# Mutating a nanobody against a UPF0033 domain-containing protein

## The covered surface

The nanobody covered a mostly helical surface on a UPF0033 domain-containing protein from Sutterellaceae, where nonpolar side chains lay among charged and amide groups and a loop ran along one edge. All of the structures and effects described here were predicted by computation and judged at the binding interface; none was measured.

Target sequence: MEDLTVNSEIDTKGTKCPMPMLKTKKALAKMLSGEVLRILATDPHAEIDLKQFAQQTGHEFISSNLEDGVYVILMRRK

Starting nanobody: QVQLQESGGGLVQAGGSLRLSCAASGITLSIFYVAWYRQTPGKQRERIAIIYSNGETYYVDSVKGRFTISRDDAKNTMYLQMNSLIPEDTAVYYCNLVLLGIHSADEFWGRGTQVTVSS

This is the structural model for those sequences.
């Protein structure tokens, strides 16, 4: 297995839906195709929104891990 | 320009039902989701029900089984059926629409409709 290079990160901890998804949309729009974004979120609804966003836009939802109460989500810009 | 208008709010006895409507106009982009939020005085808005463009729905635990979100694409109208209402459901209810845009977040809100559940 190869490690992924994270190209950008946004911190949405402490915010509630829809803010984590909206911040993610804005961040991905500024990135190049194939680049990887790491999203930090504490709202569990952020994971659901981001999976749906990826499905509908063609961005890739790579992974989500819960670490010490923080969702660490990786997505790839289509 | 996108406009959202809620209706159907009002005063209802505990145990009763209401159906909220949200009529949308001016949509020029693909819809990502439509949702209902509510807000009580002194608290932040809470998203309580959402329906995504693929038809999948999600609810917060406090309304699951009592509230049903639906939409009528032919009329560009979203609904929230509210059953078994309790005084804790008293709030201003807002319709929220998010569109898919290439370079901007296209988020829109209605003006809100008051729901008051009396004991």
């Amino acid at each position: 297995m190869e490690d992924l290079t994270v190209n950008s990160e946004i911190d949405t901890k402490g915010t509630k839906c829809p803010m984590p998804m909206l911040k993610t949309k804005k961040a991905l729009a500024k990135m190049l195709s194939g680049e990887v974004l790491r999203i930090l979120a504490t709202d569990p609804h952020a994971e659901i929104d981001l999976k749906q966003f990826a499905q509908q836009t063609g961005h890739e939802f790579i992974s989500s891990n819960l670490e010490d109460g923080v969702y660490v989500i990786l997505m790839r810009r289509k | 320009q996108v406009q959202l208008q809620e209706s159907g709010g009002g005063l209802v006895q505990a145990g009763g039902s209401l159906r909220l409507s949200c009529a949308a106009s001016g949509i020029t982009l693909s819809i990502f989701y439509v949702a209902w939020y509510r807000q009580t005085p002194g608290k932040q808005r809470e998203r309580i029900a959402i329906i995504y463009s693929n038809g999948e729905t999600y609810y917060v635990d406090s309304v699951k089984g009592r509230f049903t979100i639906s939409r009528d694409d032919a009329k560009n109208t979203m609904y929230l059926q509210m059953n078994s209402l309790i005084p804790e459901d008293t709030a201003v209810y807002y319709c929220n629409l998010v569109l898919l845009g290439i370079h901007s977040a296209d988020e829109f809100w209605g003006r809100g409709t008051q729901v008051t559940v009396s004991s």

Residues are numbered sequentially along each chain, without an antibody numbering scheme. In the starting model, the binder's F32 in CDR1 lay against target M21, Q52, F53 and Q56. In CDR2, binder Y52, S53, N54, E56 and Y58 together covered target I48, D49, Q52 and Q56, while CDR3 reached target F53 and K25. From the framework, Y37 rested on target P18, and R47 met target C17 and formed a salt bridge with D49.

A script chose the mutations, all in the binder, and each round was built on and compared with the running best.

## The CDR3 tip and the CDR2 face

Round 1 introduced I102D/S104D in CDR3, and predicted affinity increased. I102 had grazed target A29 and the backbone of S104 had hydrogen-bonded to target K25, yet neither aspartate held a steady contact. The contacts therefore did not explain the gain, although negative charge may suit a loop near the target's K25 and K26. Both mutations were carried forward.

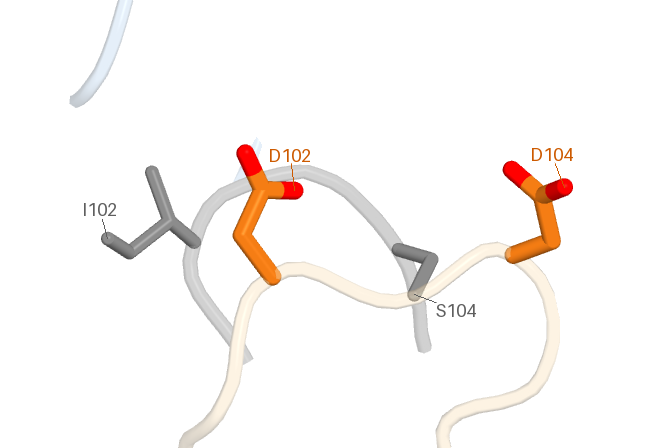
I102D/S104D with the old binder laid onto the new pose, old side chains in gray and new in orange; target residues, blue in these close-ups, are too distant to be drawn here. Throughout, dashed lines are the polar contacts of just the one model drawn; the discussion ignores those that don't recur across predictions.

With Y52T/E56Q in round 2, computed binding went down sharply. Binder Y52 had spread its ring across target I48, D49 and Q52 and hydrogen-bonded to D49, while E56 had hydrogen-bonded to Q52. The variant could not be placed with confidence and was discarded. Threonine keeps a hydroxyl but probably lacks the reach and flat surface of tyrosine.

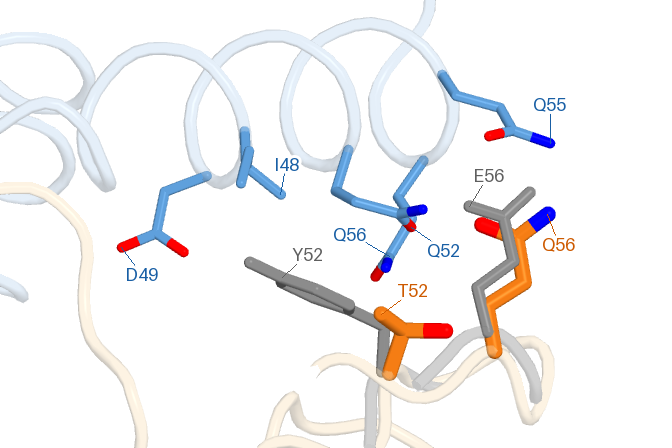
Y52T/E56Q laid onto the earlier pose, beside target I48, D49, Q52, Q55 and Q56.

Y33L/S53Q, in round 3, was predicted to weaken binding greatly. Binder Y33 had only brushed target P18 and D49, and S53 had hydrogen-bonded to target Q56. No reliable complex emerged, and the pair was dropped. Either the missing ring or a glutamine too long for serine's close hydrogen bond could have been responsible.

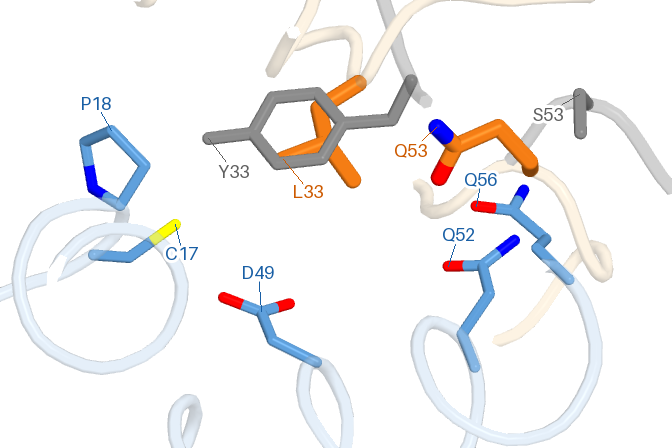
Y33L/S53Q with target C17, P18, D49, Q52 and Q56.

Round 4 tested I31L/Y52L, which was computed to be strongly unfavorable and was not kept. Binder I31 had no lasting contact to lose, so suspicion fell on position 52, where leucine offered nonpolar bulk but no hydrogen bond for target D49. The variant's placement was uncertain.

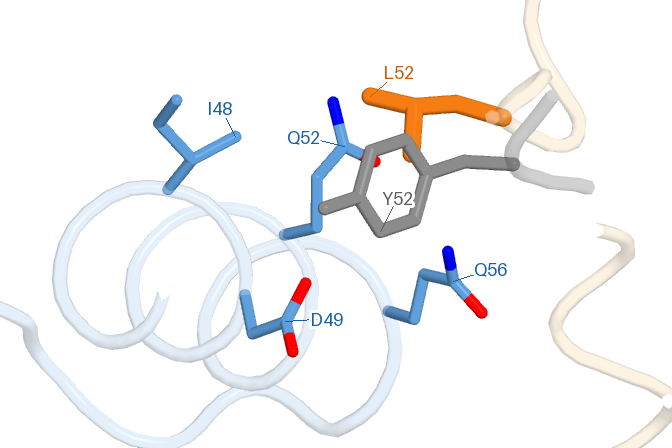
Y52L laid onto the earlier pose, beside target I48, D49, Q52 and Q56.

Predicted affinity decreased steeply with F32D/Y52S/Y58I in round 5. These mutations removed the rings that had covered target M21, Q52, F53 and Q56 (from F32), I48, D49 and Q52 (from Y52) and I48 (from Y58). An aspartate would be costly to bury against methionine and phenylalanine, but without a trustworthy pose the losses could not be separated. The round 1 design remained the running best.

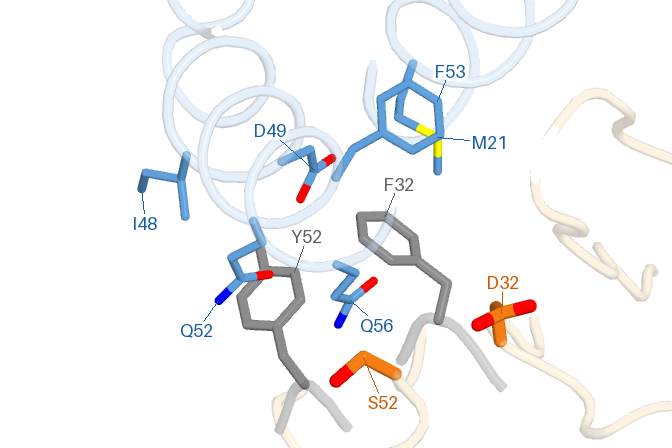
F32D and Y52S with target M21, I48, D49, Q52, F53 and Q56.

## CDR3 beside K25 and the aromatic positions

Round 6 made H103D/E107A in CDR3, and computed binding went up. H103 had made no steady contact, whereas D103 hydrogen-bonded through its backbone to target K25. E107 had skimmed target P18, and A107 lightly touched both P18 and L22. A small nonpolar side chain plausibly suited those neighbors better than a carboxylate, though neither mutation was tested alone. This variant became the running best.

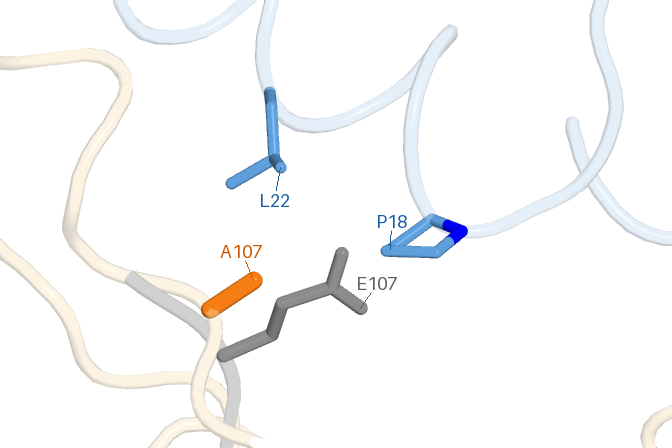
E107A with target P18 and L22.

The F32L/Y52T/L99Y variant of round 7 was computed to be highly unfavorable. Binder F32 had by then been contacting target M21, D49, Q52, F53 and Q56, Y52 still held its site at D49, and L99 had no steady partner. The complex was no longer modelled convincingly, perhaps because two broad rings had given way to smaller branched side chains. The variant was set aside.

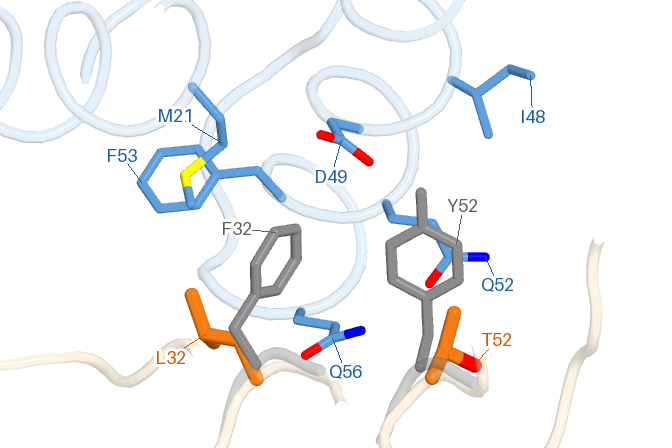
F32L and Y52T laid onto the earlier pose, beside target M21, I48, D49, Q52, F53 and Q56.

In round 8, L100D/D103N/D106F was predicted to weaken binding severely. Binder L100 had rested against target F53 and T57, D103 had made its backbone bond to K25, and D106 had formed a salt bridge with that lysine. The mutations put charge at a nonpolar contact and removed it from a charged one, a likely reason why no dependable pose was found. None was retained.

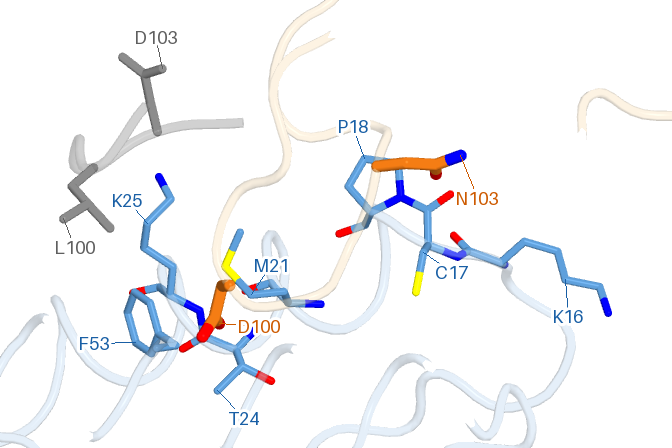
L100D and D103N laid onto the earlier pose, beside target K16, C17, P18, M21, T24, K25 and F53.

Round 9 paired Y52L/D104R, and predicted affinity decreased by a wide margin. Binder Y52 again lost its ring and the hydroxyl that had bonded to target D49. D104 had lain at the fringe of target K26, where arginine might be repelled. The model did not settle on a credible arrangement, and the running best stood.

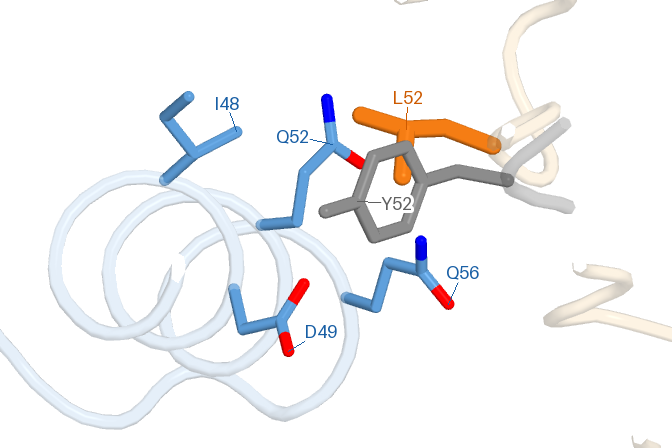
Y52L laid onto the earlier pose, beside target I48, D49, Q52 and Q56.

Computed binding went far down with Y33S/G101S in round 10, and the pair was rejected. Binder Y33 had made only glancing contact with target P18 and D49, while the backbone of G101 had hydrogen-bonded to K25. The variant's position was unresolved. The ring may have supported neighboring residues, or the loop may have needed glycine's backbone freedom.

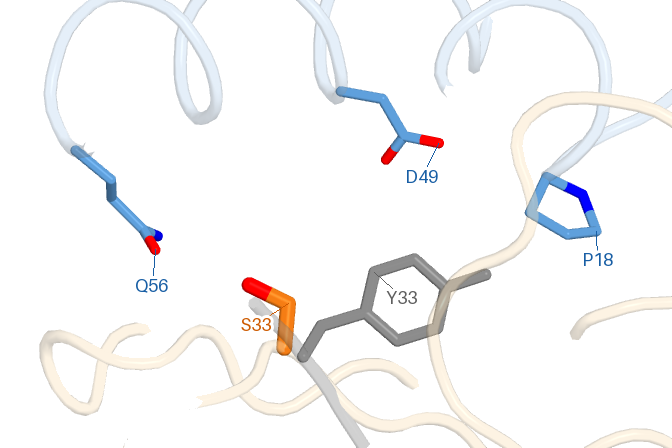
Y33S laid onto the earlier pose, beside target P18, D49 and Q56.

## The I48 edge and position 33

Round 11 brought Y58F/G101W/D106W, and predicted affinity decreased. Binder F58 covered target I48 as tyrosine had. W101, however, merely grazed K25 in place of a backbone hydrogen bond, and W106 exchanged the K25 salt bridge for a faint touch on L22. Binder Y37 and A105 gained contact with target C17 and K25, respectively, while F32 left D49. The added packing apparently did not repay the lost polar bonds, and the variant was not adopted.

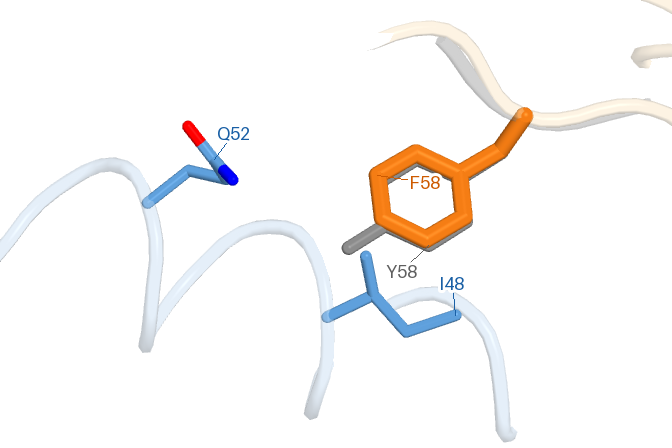
Y58F with target I48 and Q52.

S53R/Y58M followed in round 12 and was computed to be very unfavorable. Binder S53 had hydrogen-bonded to target Q56, and Y58 had lain against I48. As with glutamine earlier, a long side chain at 53 coincided with an unreliable pose, suggesting limited room, though the loss of the ring at 58 could also have mattered. Both mutations were discarded.

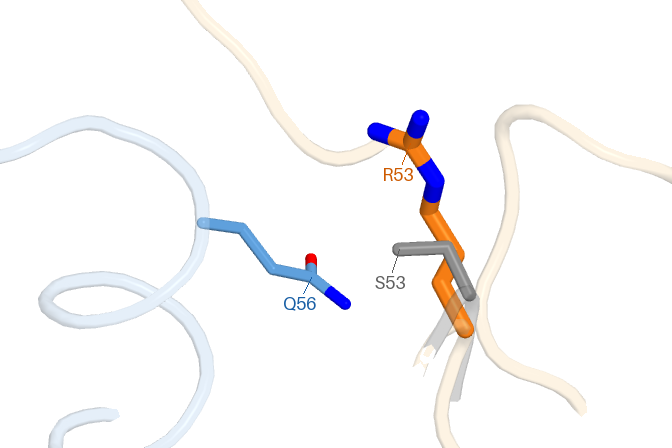
S53R with target Q56.

Round 13 combined Y33R/L99T/L100I, which was predicted to weaken binding drastically. Binder Y33 had been marginal to target P18 and D49, L99 had lacked a steady contact, and L100 had met F53 and T57. No well-supported complex remained. Arginine near a nonpolar patch, or side chains branching close to the CDR3 backbone, may have disturbed the fit. The round 6 design stayed in place.

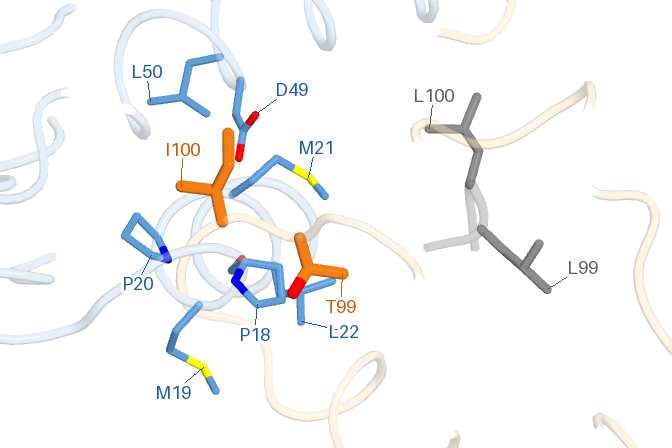
L100I and L99T laid onto the earlier pose, beside target P18, M19, P20, M21, L22, D49 and L50.

With Y33F/E56V/Y58H in round 14, predicted affinity increased. Where binder Y33 had hardly reached the target, F33 nestled against M21, Q52, F53 and Q56, and its neighbor F32 withdrew from M21, D49 and Q52. Losing the hydroxyl may have let the ring settle into this partly nonpolar site.

V56 gave up the hydrogen bond to target Q52 for a light touch, and H58 preserved the I48 contact. Elsewhere, binder Y37 gained contact with target C17, R47 a hydrogen bond to H45, and V98 contact with M21. No single mutation could be credited, and all three entered the running best.

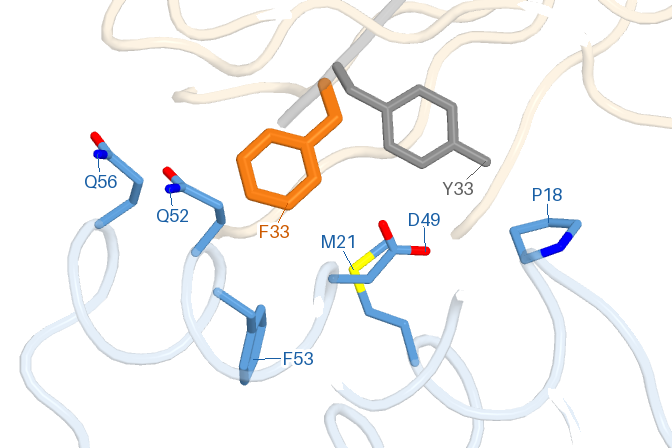
Y33F with target P18, M21, D49, Q52, F53 and Q56.

## CDR1 and CDR3 around M21 and F53

Round 15 tried V34M/L100F, and computed binding went down heavily. Binder position 34 had no steady target contact before or after. F100 retained leucine's contacts with target F53 and Q56 but lost T57, while binder F33 came away from Q52, F53 and Q56. The larger side chain at 100 may have crowded F33 out of their shared site. The pair was not kept.

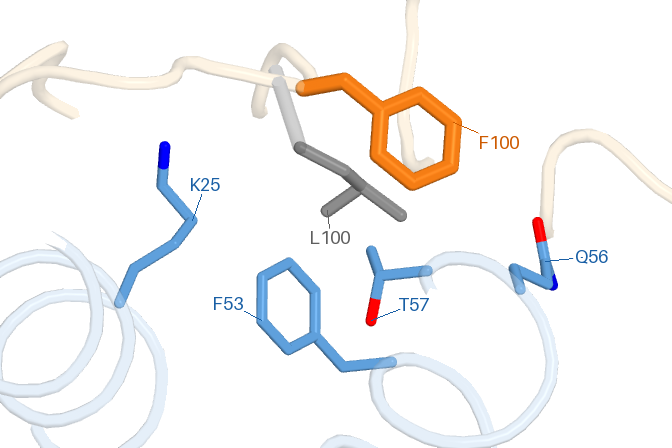
L100F with target K25, F53, Q56 and T57.

F33N/N54Q/D102Q, in round 16, was predicted to weaken binding markedly. It removed the binder ring lying against target M21, Q52, F53 and Q56, lengthened the N54 side chain that had bonded to Q52 and touched Q56, and neutralized D102 at the margin of target H59, R77 and K78. Asparagine seemed a poor substitute for the ring, but the pose was too uncertain to confirm this. The running best was unchanged.

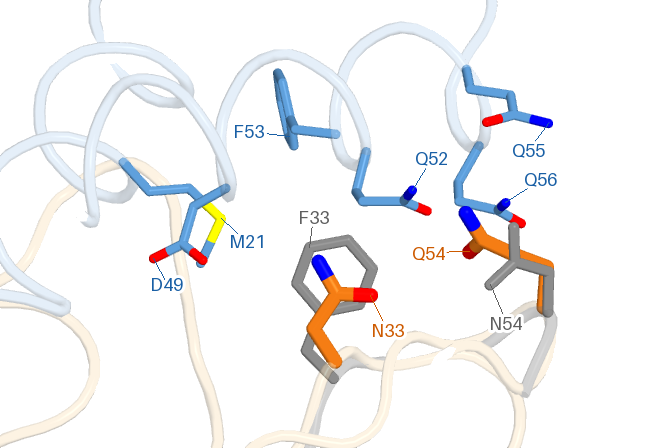
F33N and N54Q laid onto the earlier pose, beside target M21, D49, Q52, F53, Q55 and Q56.

The L29S/L100F pair of round 17 was computed to be unfavorable and was dropped. Binder position 29 made no steady contact in either form, and F100 matched leucine's contacts with target F53, Q56 and T57. However, binder F33 lost M21, Q52 and F53, which F32 took over. Both L100F variants thus displaced F33, supporting the inference of crowding; the return of F32 may have softened this loss.

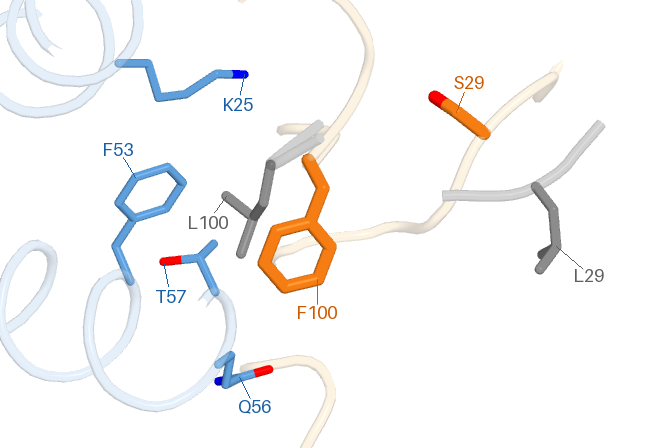
L100F and L29S with target K25, F53, Q56 and T57.

In round 18, V98L/D106E lowered computed binding. L98 added target L22 to valine's contacts with P18 and M21, but E106 lost aspartate's salt bridge to K26 and only skimmed L22. Binder A105 gained contact with target K25, whereas L99 lost its backbone bond to K25 and L100 left Q56 and T57. Slightly longer side chains had apparently pushed CDR3 out of register, and neither was carried forward.

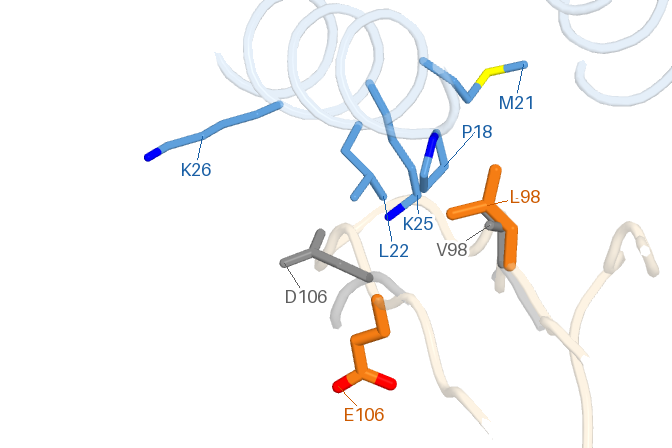
V98L/D106E with target P18, M21, L22, K25 and K26.

Round 19 made V98L/G101D, and predicted affinity decreased substantially. The pose shifted, with L98 keeping target P18 but losing M21, and D101 lacking even glycine's slight contact with K25. Binder Y37 lost its hydrogen bond to the backbone of target C17, L99 its bond to K25, and L100 its contact with Q56. The losses at 99 and 100 recurred in both V98L variants, suggesting that leucine was too large there, although replacing glycine may have added strain. The variant was discarded.

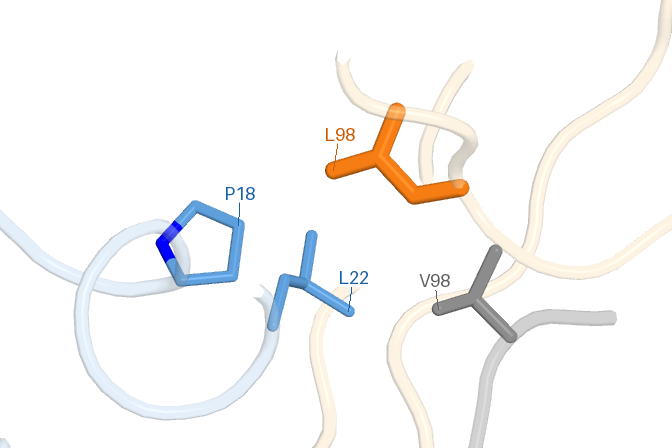
V98L with the old binder laid onto the new pose, beside target P18 and L22.

## The interface as a whole

The round 14 design was the best overall, carrying Y33F/E56V/Y58H/I102D/H103D/S104D/E107A. Its predicted binding was far stronger than that of the starting nanobody, and its interface was modelled with moderate confidence.

Final nanobody: QVQLQESGGGLVQAGGSLRLSCAASGITLSIFFVAWYRQTPGKQRERIAIIYSNGVTHYVDSVKGRFTISRDDAKNTMYLQMNSLIPEDTAVYYCNLVLLGDDDADAFWGRGTQVTVSS

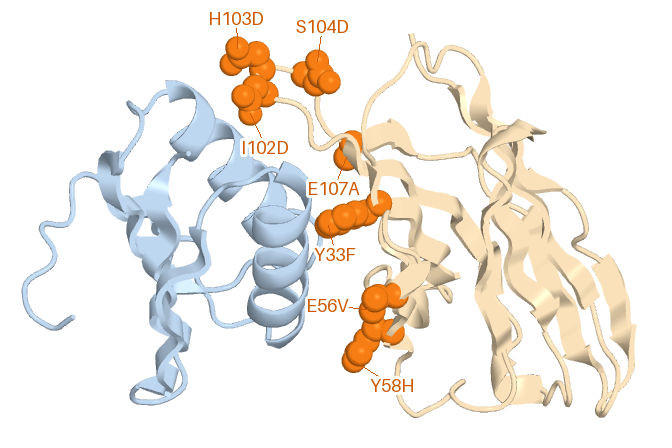
The final complex, with the target in pale blue, the binder in pale orange and side chains that differ from the start as orange spheres.

Because mutations always came in groups, preferences at single positions remain inferences. The predictions favored a phenylalanine at binder position 33 against target M21, Q52, F53 and Q56, with leucine beside it at 100 and a compact valine at 98 against P18 and M21. In CDR2 they favored tyrosine at 52, covering target I48 and hydrogen-bonding to D49, the short polar S53 and N54 for target Q56 and Q52, and a ring such as histidine at 58 against I48. Framework Y37, R47 and W109, never varied, contacted target C17, P18, H45 and D49.

Toward the target's K25 and K26, the predictions favored an acidic CDR3 that kept backbone hydrogen bonds to K25, with glycine at 101, aspartate at 106 for a salt bridge and alanine at 107 against L22. They disfavored variants that replaced binder Y52, lengthened S53, put a non-aromatic residue at 33, enlarged V98, G101 or L100, or moved the carboxylate of D106 away from its lysine partner.